# Reshaping a minibinder for a ParB N-terminal domain-containing protein

The target was a ParB N-terminal domain-containing protein from Burkholderiaceae, or possibly one domain of it. Its site combined a helical patch rich in hydrophobic side chains with neighboring strands and loops.

Target sequence: MGSKESKSETFEWKSTVYDISAILSEIEQRLLIPRLTYIGKGLMDWYLTEMLRFDDESTPTSGRDRVTLSRSHVETVAQSGALKRPIIVADVGPDSSGMTEVRDDGSWHGTYVVIDGNHRLAYAHLNSVTRLPAYYLEREDISRFILSIDGYELVT

Starting binder, 76 residues: GLSEEEKNLRYAIDNLGFAFLGIDDEDKDKDEVIAKVEKAVYKGYEKAAPKMSEEDAAELKAEVDEKLAKFKKAFQ

Predicted structure:
């Protein structure tokens, strides 16, 4: 029982599927070198409120797409700074600019979602962690890890 | 279909919190960040609204106002 069958971990957002295992592998091999940043308490609180939903909650009455989390998994995530691997925030917007860098002309860059570590973010929030390290991936960093769009698989 | 201006704005107002990526809550420049975000969002609205019916533009304006108010409350 020394090894398990390996499965590619994926993340789906707005009908686009990303290959998380491949991203993590390339970061580990230094083939992808993301910028390091962090999520502070304010952004963490906002993200939990606006971008996440627990699977044991009633369906929201209205709203935006959210990442669905397993509450039981969040509650069992190992506490502590021993898990120091940054979460991953990625620019996943369509061909449009999103929010992070507001230009003087009122345009934006980046439309972000946490593509790996949503349970760690929820755990950090519930345990009053004030700063969570994060890798930041720009659109050009993540686009080659898309497995499918709207159900159409991409082959390179 | 939605114009590119409306799509961009809708993504922006759903991601407002990320204006604070890499910024701590006790940062004294919070009000400046919030002001820049508000300016950019309303400028985006001004770009989107002319490509919409009056009814749809009014509904979008209400949603923009609501999400900005919520954002400001969350980061004050």
């Amino acid at each position: 029982m020394g090894s398990k069958e390996s499965k590619s971990e994926t993340f789906e957002w707005k009908s686009t599927v990303y290959d998380i295992s491949a991203i993590l592998s390339e970061i580990e091999q230094r083939l992808l070198i993301p910028r390091l940043t962090y999520i502070g308490k304010g952004l963490m609180d906002w993200y939990l409120t606006e971008m996440l939903r627990f699977d044991d909650e009633s369906t929201p009455t209205s709203g935006r797409d959210r990442v669905t989390l397993s509450r039981s998994h969040v509650e069992t995530v190992a506490q502590s700074g021993a898990l120091k691997r940054p979460i991953i925030v990625a620019d996943v917007g369509p061909d449009s600019s999103g929010m992070t860098e507001v230009r003087d002309d009122g345009s934006w860059h980046g439309t972000y979602v946490v593509i790996d570590g949503n349970h760690r973010l929820a755990y950090a929030h519930l345990n009053s962690v004030t700063r969570l390290p994060a890798y930041y991936l720009e659109r050009e960093d993540i686009s080659r890890f898309i497995l499918s769009i709207d159900g159409y698989e991409l082959v390179t | 279909g939605l114009s590119e201006e409306e799509k961009n704005l809708r993504y922006a107002i759903d991601n407002l919190g990320f204006a604070f990526l890499g910024i701590d809550d006790e940062d004294k420049d919070k009000d400046e960040v919030i002001a820049k975000v508000e300016k950019a969002v309303y400028k985006g609205y001004e770009k989107a609204a002319p490509k919409m019916s009056e009814e749809d533009a009014a509904e979008l304006k209400a949603e923009v106002d609501e999400k900005l108010a919520k954002f400001k409350k969350a980061f004050q």

All structures and effects described here are unverified predictions, computed rather than measured.

At the start, Phe18 on binder helix 1 lay against the target's Leu43, Trp46, Tyr47, Val89 and Tyr112. The following loop hydrogen-bonded to target Tyr38 and Gly42, helix 2 met target Met99 and Trp108, and helix 3 rested on the helical patch. Each candidate made several swaps in the parent, meaning the best design up to that point.

## 1. Asp14Tyr + Phe18Val

Given Asp14Tyr + Phe18Val, the binder was predicted to bind far worse. On helix 1, Asp14 had contacted target Arg64, including through a backbone hydrogen bond, and Phe18 had nestled among the hydrophobic residues around target Trp46. The candidate had no reliable bound position. Valine probably left much of the ring's space empty, although the bulky tyrosine may also have interfered. The starting design remained the parent.

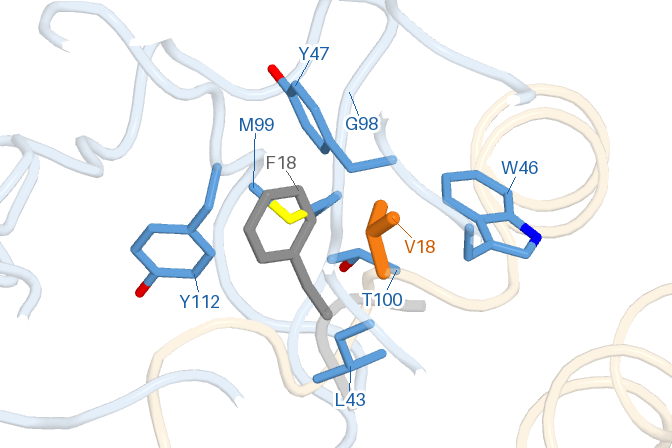
Phe18Val, with the old side chain gray, the new one orange, and target residues including Leu43, Trp46, Tyr47 and Tyr112 blue. Dashes in these pictures mark polar contacts in a single prediction; the text follows the consensus of the predictions, so the two can differ.

## 2. Asp25Ile + Val41Trp

The predicted binding outcome for Asp25Ile + Val41Trp, compared with the parent, was a large loss. The binder's loop residue Asp25 had touched target Lys41 and hydrogen-bonded to the backbone of target Gly42, while Val41 on helix 2 had met target Trp108. No convincing complex emerged. An isoleucine side chain cannot make that hydrogen bond, and tryptophan may have crowded a space suited to valine. Both swaps were dropped.

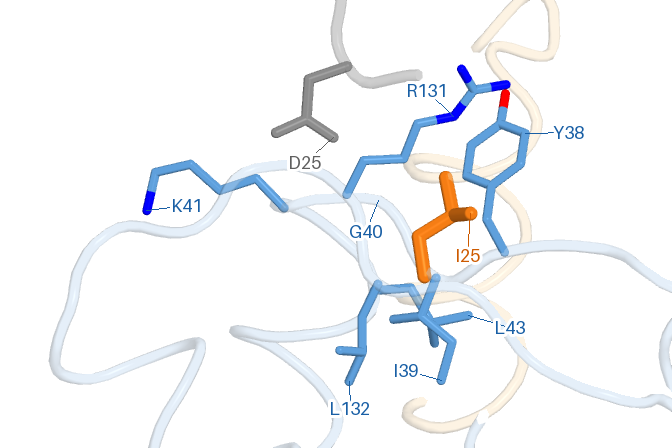
Asp25Ile, overlaid on the parent's pose, with target Tyr38, Gly40 and Lys41.

## 3. Asp14Leu + Phe18Trp + Ile23Ser

Introducing Asp14Leu + Phe18Trp + Ile23Ser sharply lowered predicted affinity. The swaps altered the binder's contact with target Arg64, its central aromatic ring, and a loop residue that had only grazed target Tyr38 and Gly40. The binder's placement became uncertain. Tryptophan may have been too large for the space that phenylalanine occupied, but its effect could not be separated from the others. The parent stood.

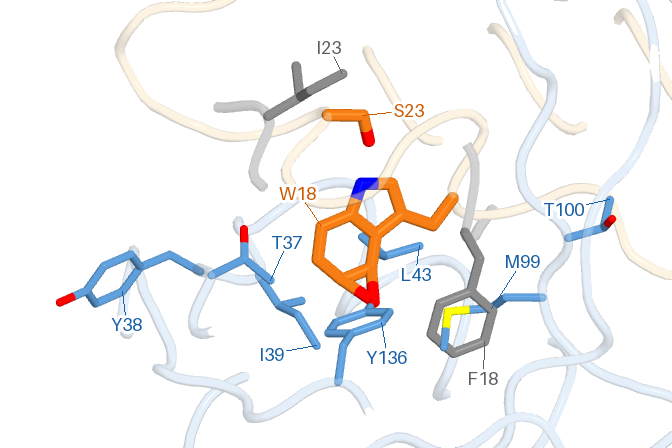
Phe18Trp and Ile23Ser, with target Thr37, Tyr38, Leu43 and Met99.

## 4. Leu9Glu + Gly22Val + Lys43Pro

Relative to the parent, Leu9Glu + Gly22Val + Lys43Pro was predicted to strongly disfavor complex formation. Binder Leu9 had lacked a steady partner, Gly22 had made backbone hydrogen bonds with target Tyr38, and Lys43 had bonded to the backbone of target Asp105. The candidate found no dependable pose and was discarded. Proline lacks the backbone hydrogen that a helix relies on, so disruption of helix 2 was one plausible cause.

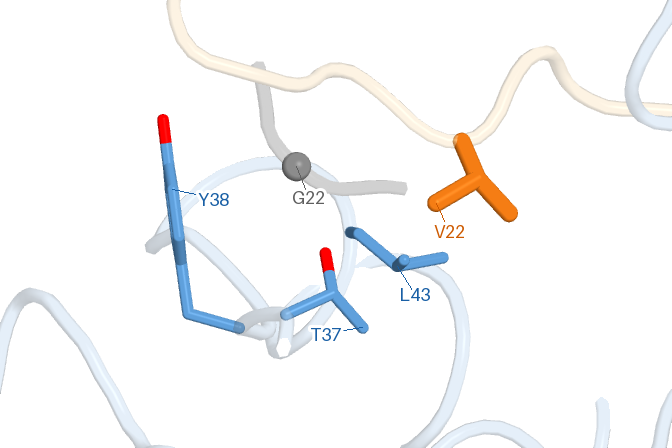
Gly22Val, overlaid on the parent's pose, with target Thr37, Tyr38 and Leu43.

## 5. Asn15Val + Ala40Pro

With Asn15Val + Ala40Pro, the binder was expected to bind much worse. Asn15 on helix 1 had rested on target Thr111 and hydrogen-bonded to the backbone of target Tyr112, while binder Ala40 had touched target Trp108. The new complex was too uncertain to interpret. Valine offered no polar group for that bond, and proline may have kinked helix 2. Neither was kept.

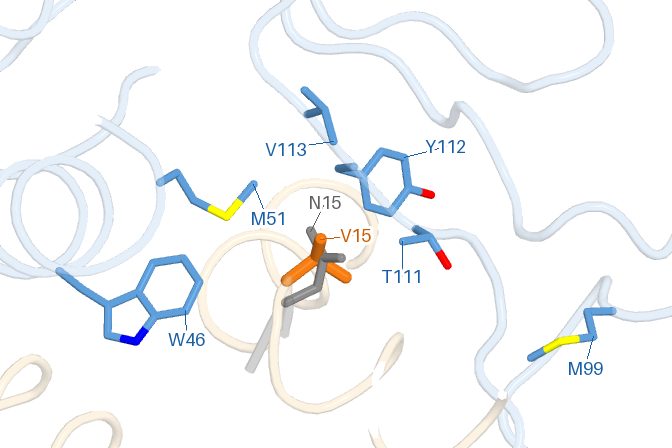
Asn15Val, with target Thr111, Tyr112 and Val113.

## 6. Ala12Trp + Gly17Tyr

For Ala12Trp + Gly17Tyr, the computed binding outcome against the parent was a heavy loss. On helix 1, Ala12 had fitted against target Met99 and Trp108, and Gly17 had brushed target Leu43 and Trp46. The candidate could not be placed reliably. Large rings at these small positions may have held the helix away from the target. The parent was unchanged.

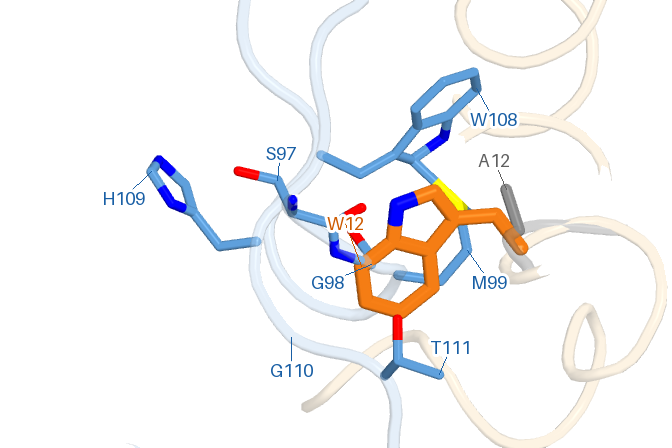
Ala12Trp, overlaid on the parent's pose, with target Met99, Trp108 and Thr111.

## 7. Lys67Arg + Lys70Asn

Introducing Lys67Arg + Lys70Asn raised predicted affinity. On binder helix 3, Lys70 had formed a salt bridge with target Glu50, while Lys67 had made no lasting contact. Now Arg67 took over the bridge and lay against target Arg64 despite their like charges, and Asn70 only skimmed Glu50. Arginine's broad, flat charged group may have suited both neighbors, though neither swap was tested alone.

Elsewhere, binder Phe71 and Ala74 gained contacts with target Trp46 and Asp45, respectively, and binder Asp24 added a backbone hydrogen bond to target Tyr38. Binder Tyr11 lost touch with target Lys14. This candidate became the parent.

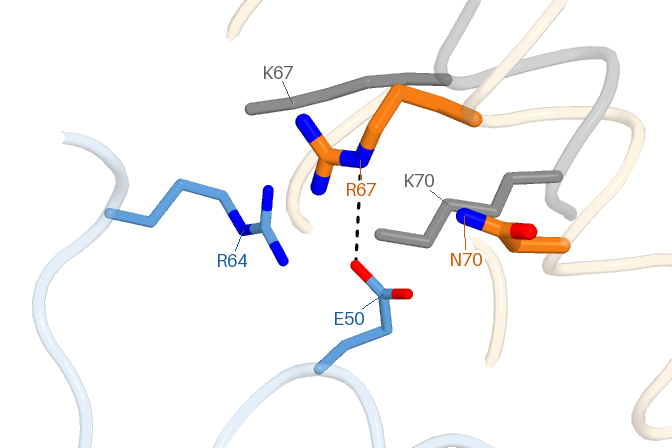
Lys67Arg and Lys70Asn, with target Glu50 and Arg64.

## 8. Tyr11Arg + Ala40Asn + Tyr45Trp

Relative to the new parent, Tyr11Arg + Ala40Asn + Tyr45Trp was predicted to favor complex formation. On helix 1, Tyr11 had by now settled on target Met99; Arg11 instead lay along target Pro94 and hydrogen-bonded to the backbone of target Asp95. On helix 2, Ala40 no longer had a steady partner, whereas Asn40 reached Met99. Position 45 made no consistent target contact before or after.

The gain may have come from engaging more of this target loop, whose backbone offered partners for polar side chains. All three swaps were carried forward.

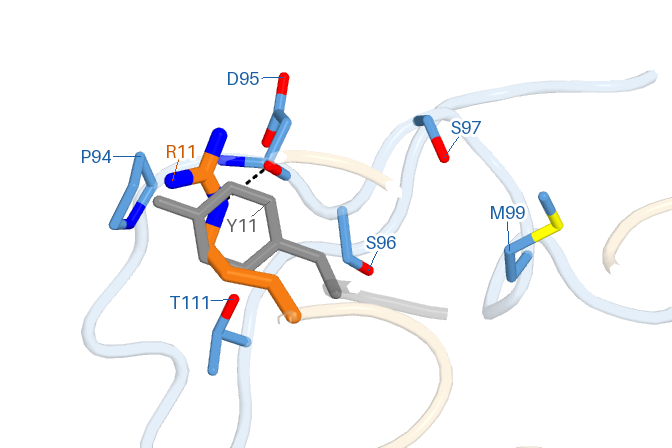
Tyr11Arg, with target Pro94, Asp95 and Met99.

## 9. Phe20Glu + Phe75Trp

Given Phe20Glu + Phe75Trp, the binder was predicted to bind far more weakly. Phe20 on helix 1 had lightly touched target Leu43, and Phe75 on helix 3 had covered target Gly42 and Leu43. No trustworthy pose remained. A charge near this hydrophobic surface may have been costly, as may the larger ring. Candidate 8 stayed the parent.

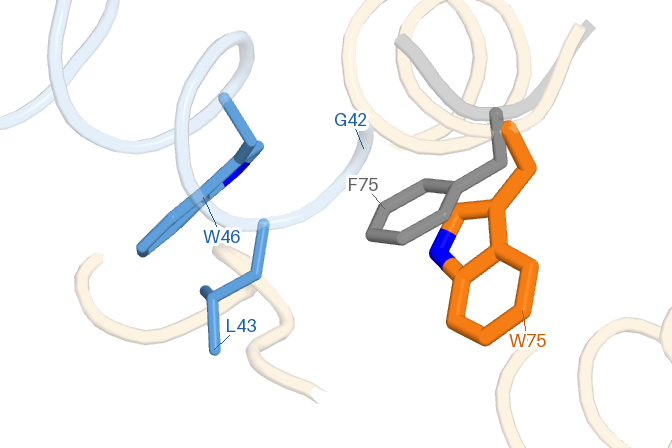
Phe75Trp, overlaid on the parent's pose, with target Gly42, Leu43 and Trp46.

## 10. Asp14Arg + Leu21Ile

The modelled binding outcome for Asp14Arg + Leu21Ile was a large loss against the parent. Binder Asp14 had made only glancing contact with target Lys14, Trp46, Met51 and Arg64, while Leu21 in the loop had leaned on target Thr37 and Leu43. The candidate lacked a clear binding position and was dropped. Arginine may have been repelled by the nearby positive charges, and isoleucine's branching near the backbone may have strained the loop.

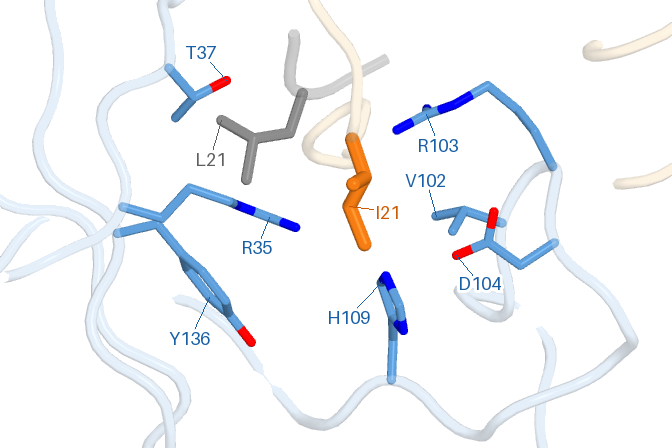
Leu21Ile, overlaid on the parent's pose, with target Arg35, Thr37 and Tyr136.

## 11. Leu16Phe + Phe18Arg

Introducing Leu16Phe + Phe18Arg greatly lowered predicted affinity. Both helix 1 residues had pressed against target Trp46, with Phe18 also touching the surrounding hydrophobic cluster. The new arrangement was unreliable. Burying arginine's charge there would probably be expensive, and the larger residue at position 16 may have added crowding. Neither swap was retained.

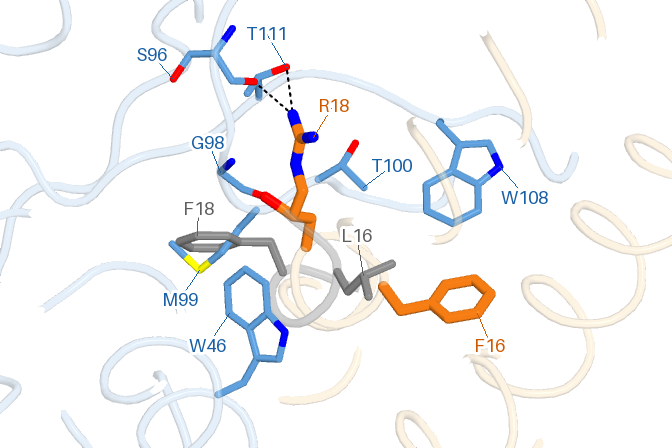
Phe18Arg and Leu16Phe, with target Trp46, Met99 and Trp108.

## 12. Gly17Ser + Arg67Gln + Ala74Lys

Relative to the parent, Gly17Ser + Arg67Gln + Ala74Lys seemed in the prediction to strongly disfavor complex formation. Binder Ser17 gained a backbone hydrogen bond to target Trp46, but Gln67 lost the contacts with target Glu50 and Arg64. Where binder Ala74 had sat against target Asp45 and Trp46, lysine merely grazed target Gly42.

The binder shifted, bringing its Phe20 to target Glu101 and its Glu26 into a salt bridge with target Arg131. Meanwhile, its Arg11 left target Pro94, and its Asn15 left target Thr111 and Tyr112. The new contacts apparently did not repay those lost, and the parent stood.

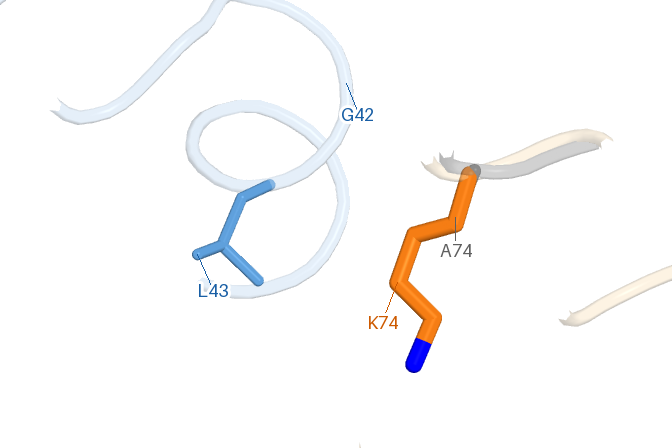
Ala74Lys, with the parent overlaid on the new pose, beside target Gly42 and Leu43.

## 13. Asn8Phe + Phe20Tyr

With Asn8Phe + Phe20Tyr, the binder was expected to bind far worse. On helix 1, Asn8 had met target Ser97, and Phe20 had just reached target Leu43. The candidate had no credible pose and was set aside. Phenylalanine may have suited the polar loop poorly, but these modest contacts did not explain so large a loss.

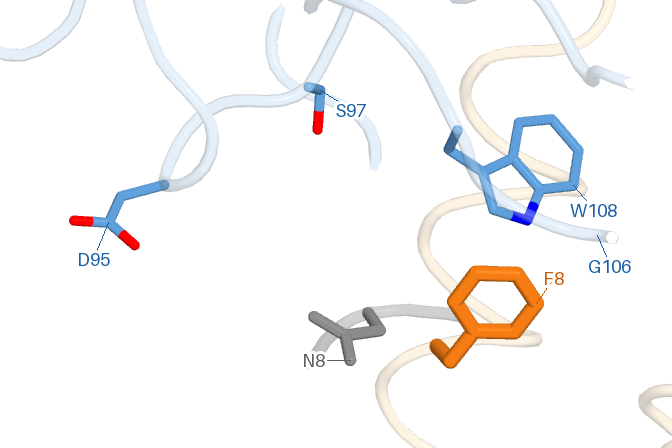
Asn8Phe, with target Asp95, Ser97 and Trp108.

## 14. Leu16Asp + Asn40Asp

For Leu16Asp + Asn40Asp, the predicted binding outcome against the parent was a severe loss. Binder Leu16 had contacted target Trp46, and binder Asn40 had contacted target Met99. No well-defined complex resulted. Both swaps put negative charge where the partner had been nonpolar, probably making it costly to shed water on binding. Both were dropped.

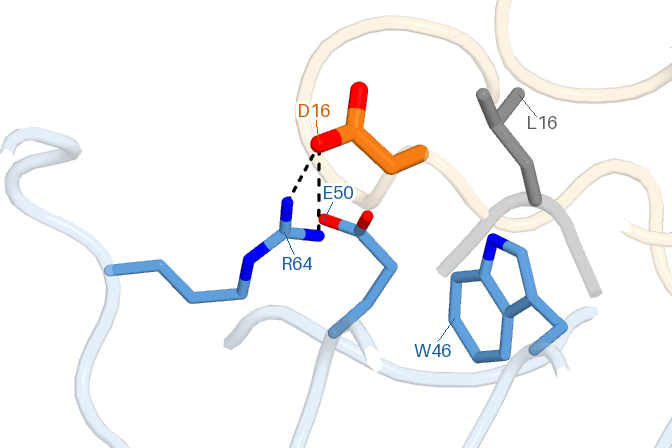
Leu16Asp, with target Trp46, Glu50 and Arg64.

## 15. Arg11Tyr + Phe18Arg

Introducing Arg11Tyr + Phe18Arg steeply lowered computed affinity. Binder Arg11 had engaged target Pro94 and Asp95, and Phe18 had occupied the hydrophobic cluster. The binder's position was again in doubt. Since earlier parents had accommodated tyrosine at position 11, the charge at position 18 was the likelier main cause. The parent was retained.

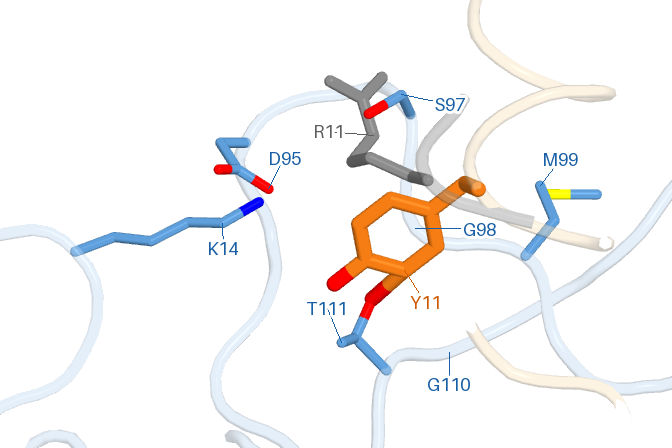
Arg11Tyr, with target Lys14, Asp95 and Met99.

## 16. Leu16Ile + Phe75Leu

Compared with the parent, Leu16Ile + Phe75Leu was predicted to strongly disfavor complex formation. Binder Ile16 still touched target Trp46, while Leu75 kept target Gly42 but lost Leu43. Elsewhere, binder Asp14 regained its backbone hydrogen bond to target Arg64, and binder Arg11 slipped off target Pro94. Even these conservative swaps may have loosened the fit, although the contacts only partly explained the size of the loss. Neither was kept.

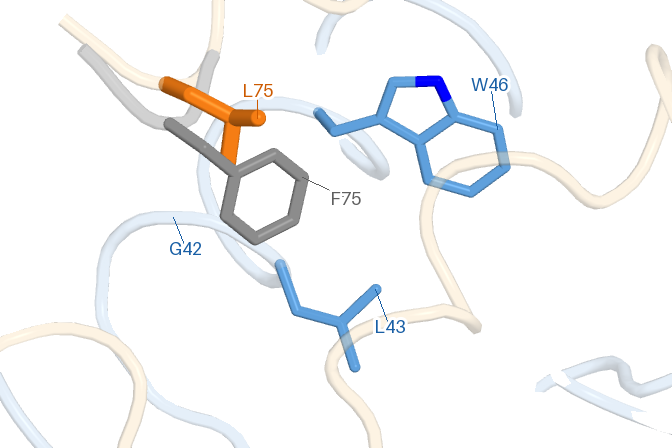
Phe75Leu, with target Gly42, Leu43 and Trp46.

## 17. Asn15Gln + Gly22Trp

Given Asn15Gln + Gly22Trp, the binder was predicted to bind better. Gln15 on helix 1 preserved the packing against target Thr111 and Tyr112 and the hydrogen bond to the latter's backbone. In the binder's loop, Trp22 exchanged glycine's backbone bonds with target Tyr38 for packing against target Arg35, Thr37 and Tyr136.

Binder Leu21 gave up packing against target Thr37 and Leu43, gaining a backbone hydrogen bond to Thr37 and contact with Tyr136. Binder Asp24 lost a hydrogen bond to target Tyr38, while binder Asp25 reached target Gly40. The broad tryptophan ring may have helped by covering more of the strands, though its contribution was not isolated. Both swaps were kept.

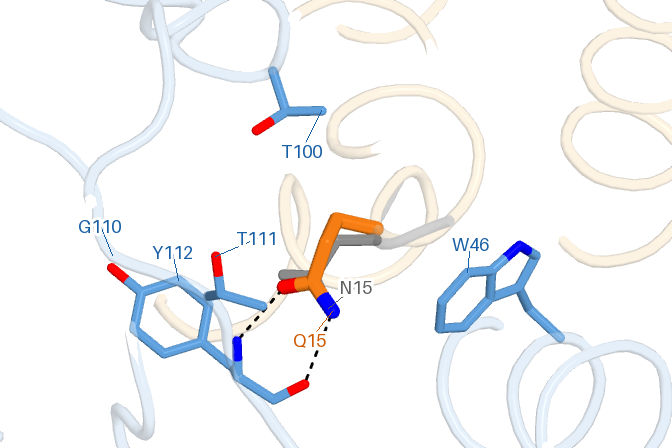
Asn15Gln, with target Trp46, Thr111 and Tyr112.

## What the target wants from a binder

Candidate 17 was the best design overall, with a confidently predicted interface and far better predicted binding than the start. It carried Tyr11Arg + Asn15Gln + Gly22Trp + Ala40Asn + Tyr45Trp + Lys67Arg + Lys70Asn.

Final binder: GLSEEEKNLRRAIDQLGFAFLWIDDEDKDKDEVIAKVEKNVYKGWEKAAPKMSEEDAAELKAEVDERLANFKKAFQ

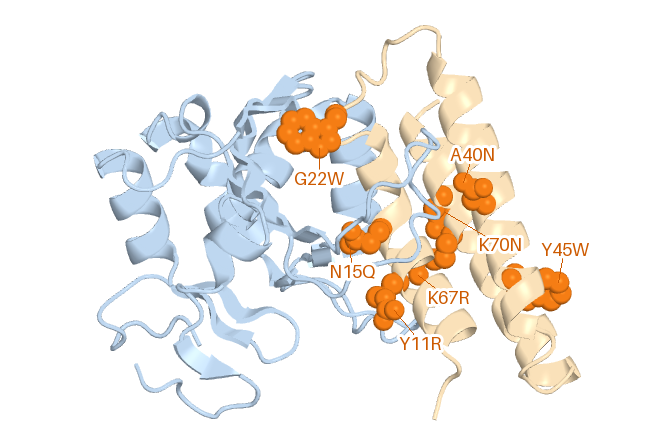
The whole final complex, with the target pale blue, the binder pale orange, and side chains that differ from the start as orange spheres.

The predictions favor a closely fitted hydrophobic center: binder Phe18 among target Leu43, Trp46, Tyr47, Val89 and Tyr112; binder Leu16, Phe71 and a small Ala74 against target Trp46; and binder Phe75 over target Gly42 and Leu43. In the binder's loop, they favor Leu21 and a broad aromatic at position 22, facing target Thr37 and Tyr136.

Around that center, they favor polar side chains that reach the target's backbone: an amide at binder position 15 for Tyr112, aspartate at 25 for Lys41 and Gly42, and a neutral amide at 40 for Met99. They also favor arginine at 11 beside target Pro94, and at 67 for a salt bridge with target Glu50.

Because swaps always came in groups, advice on any single position is an inference. With that caution, the predictions favor avoiding charge at binder positions 16, 18 and 20, resized side chains at 18 and 75, bulk at 12, 17 and 74, and proline within helix 2.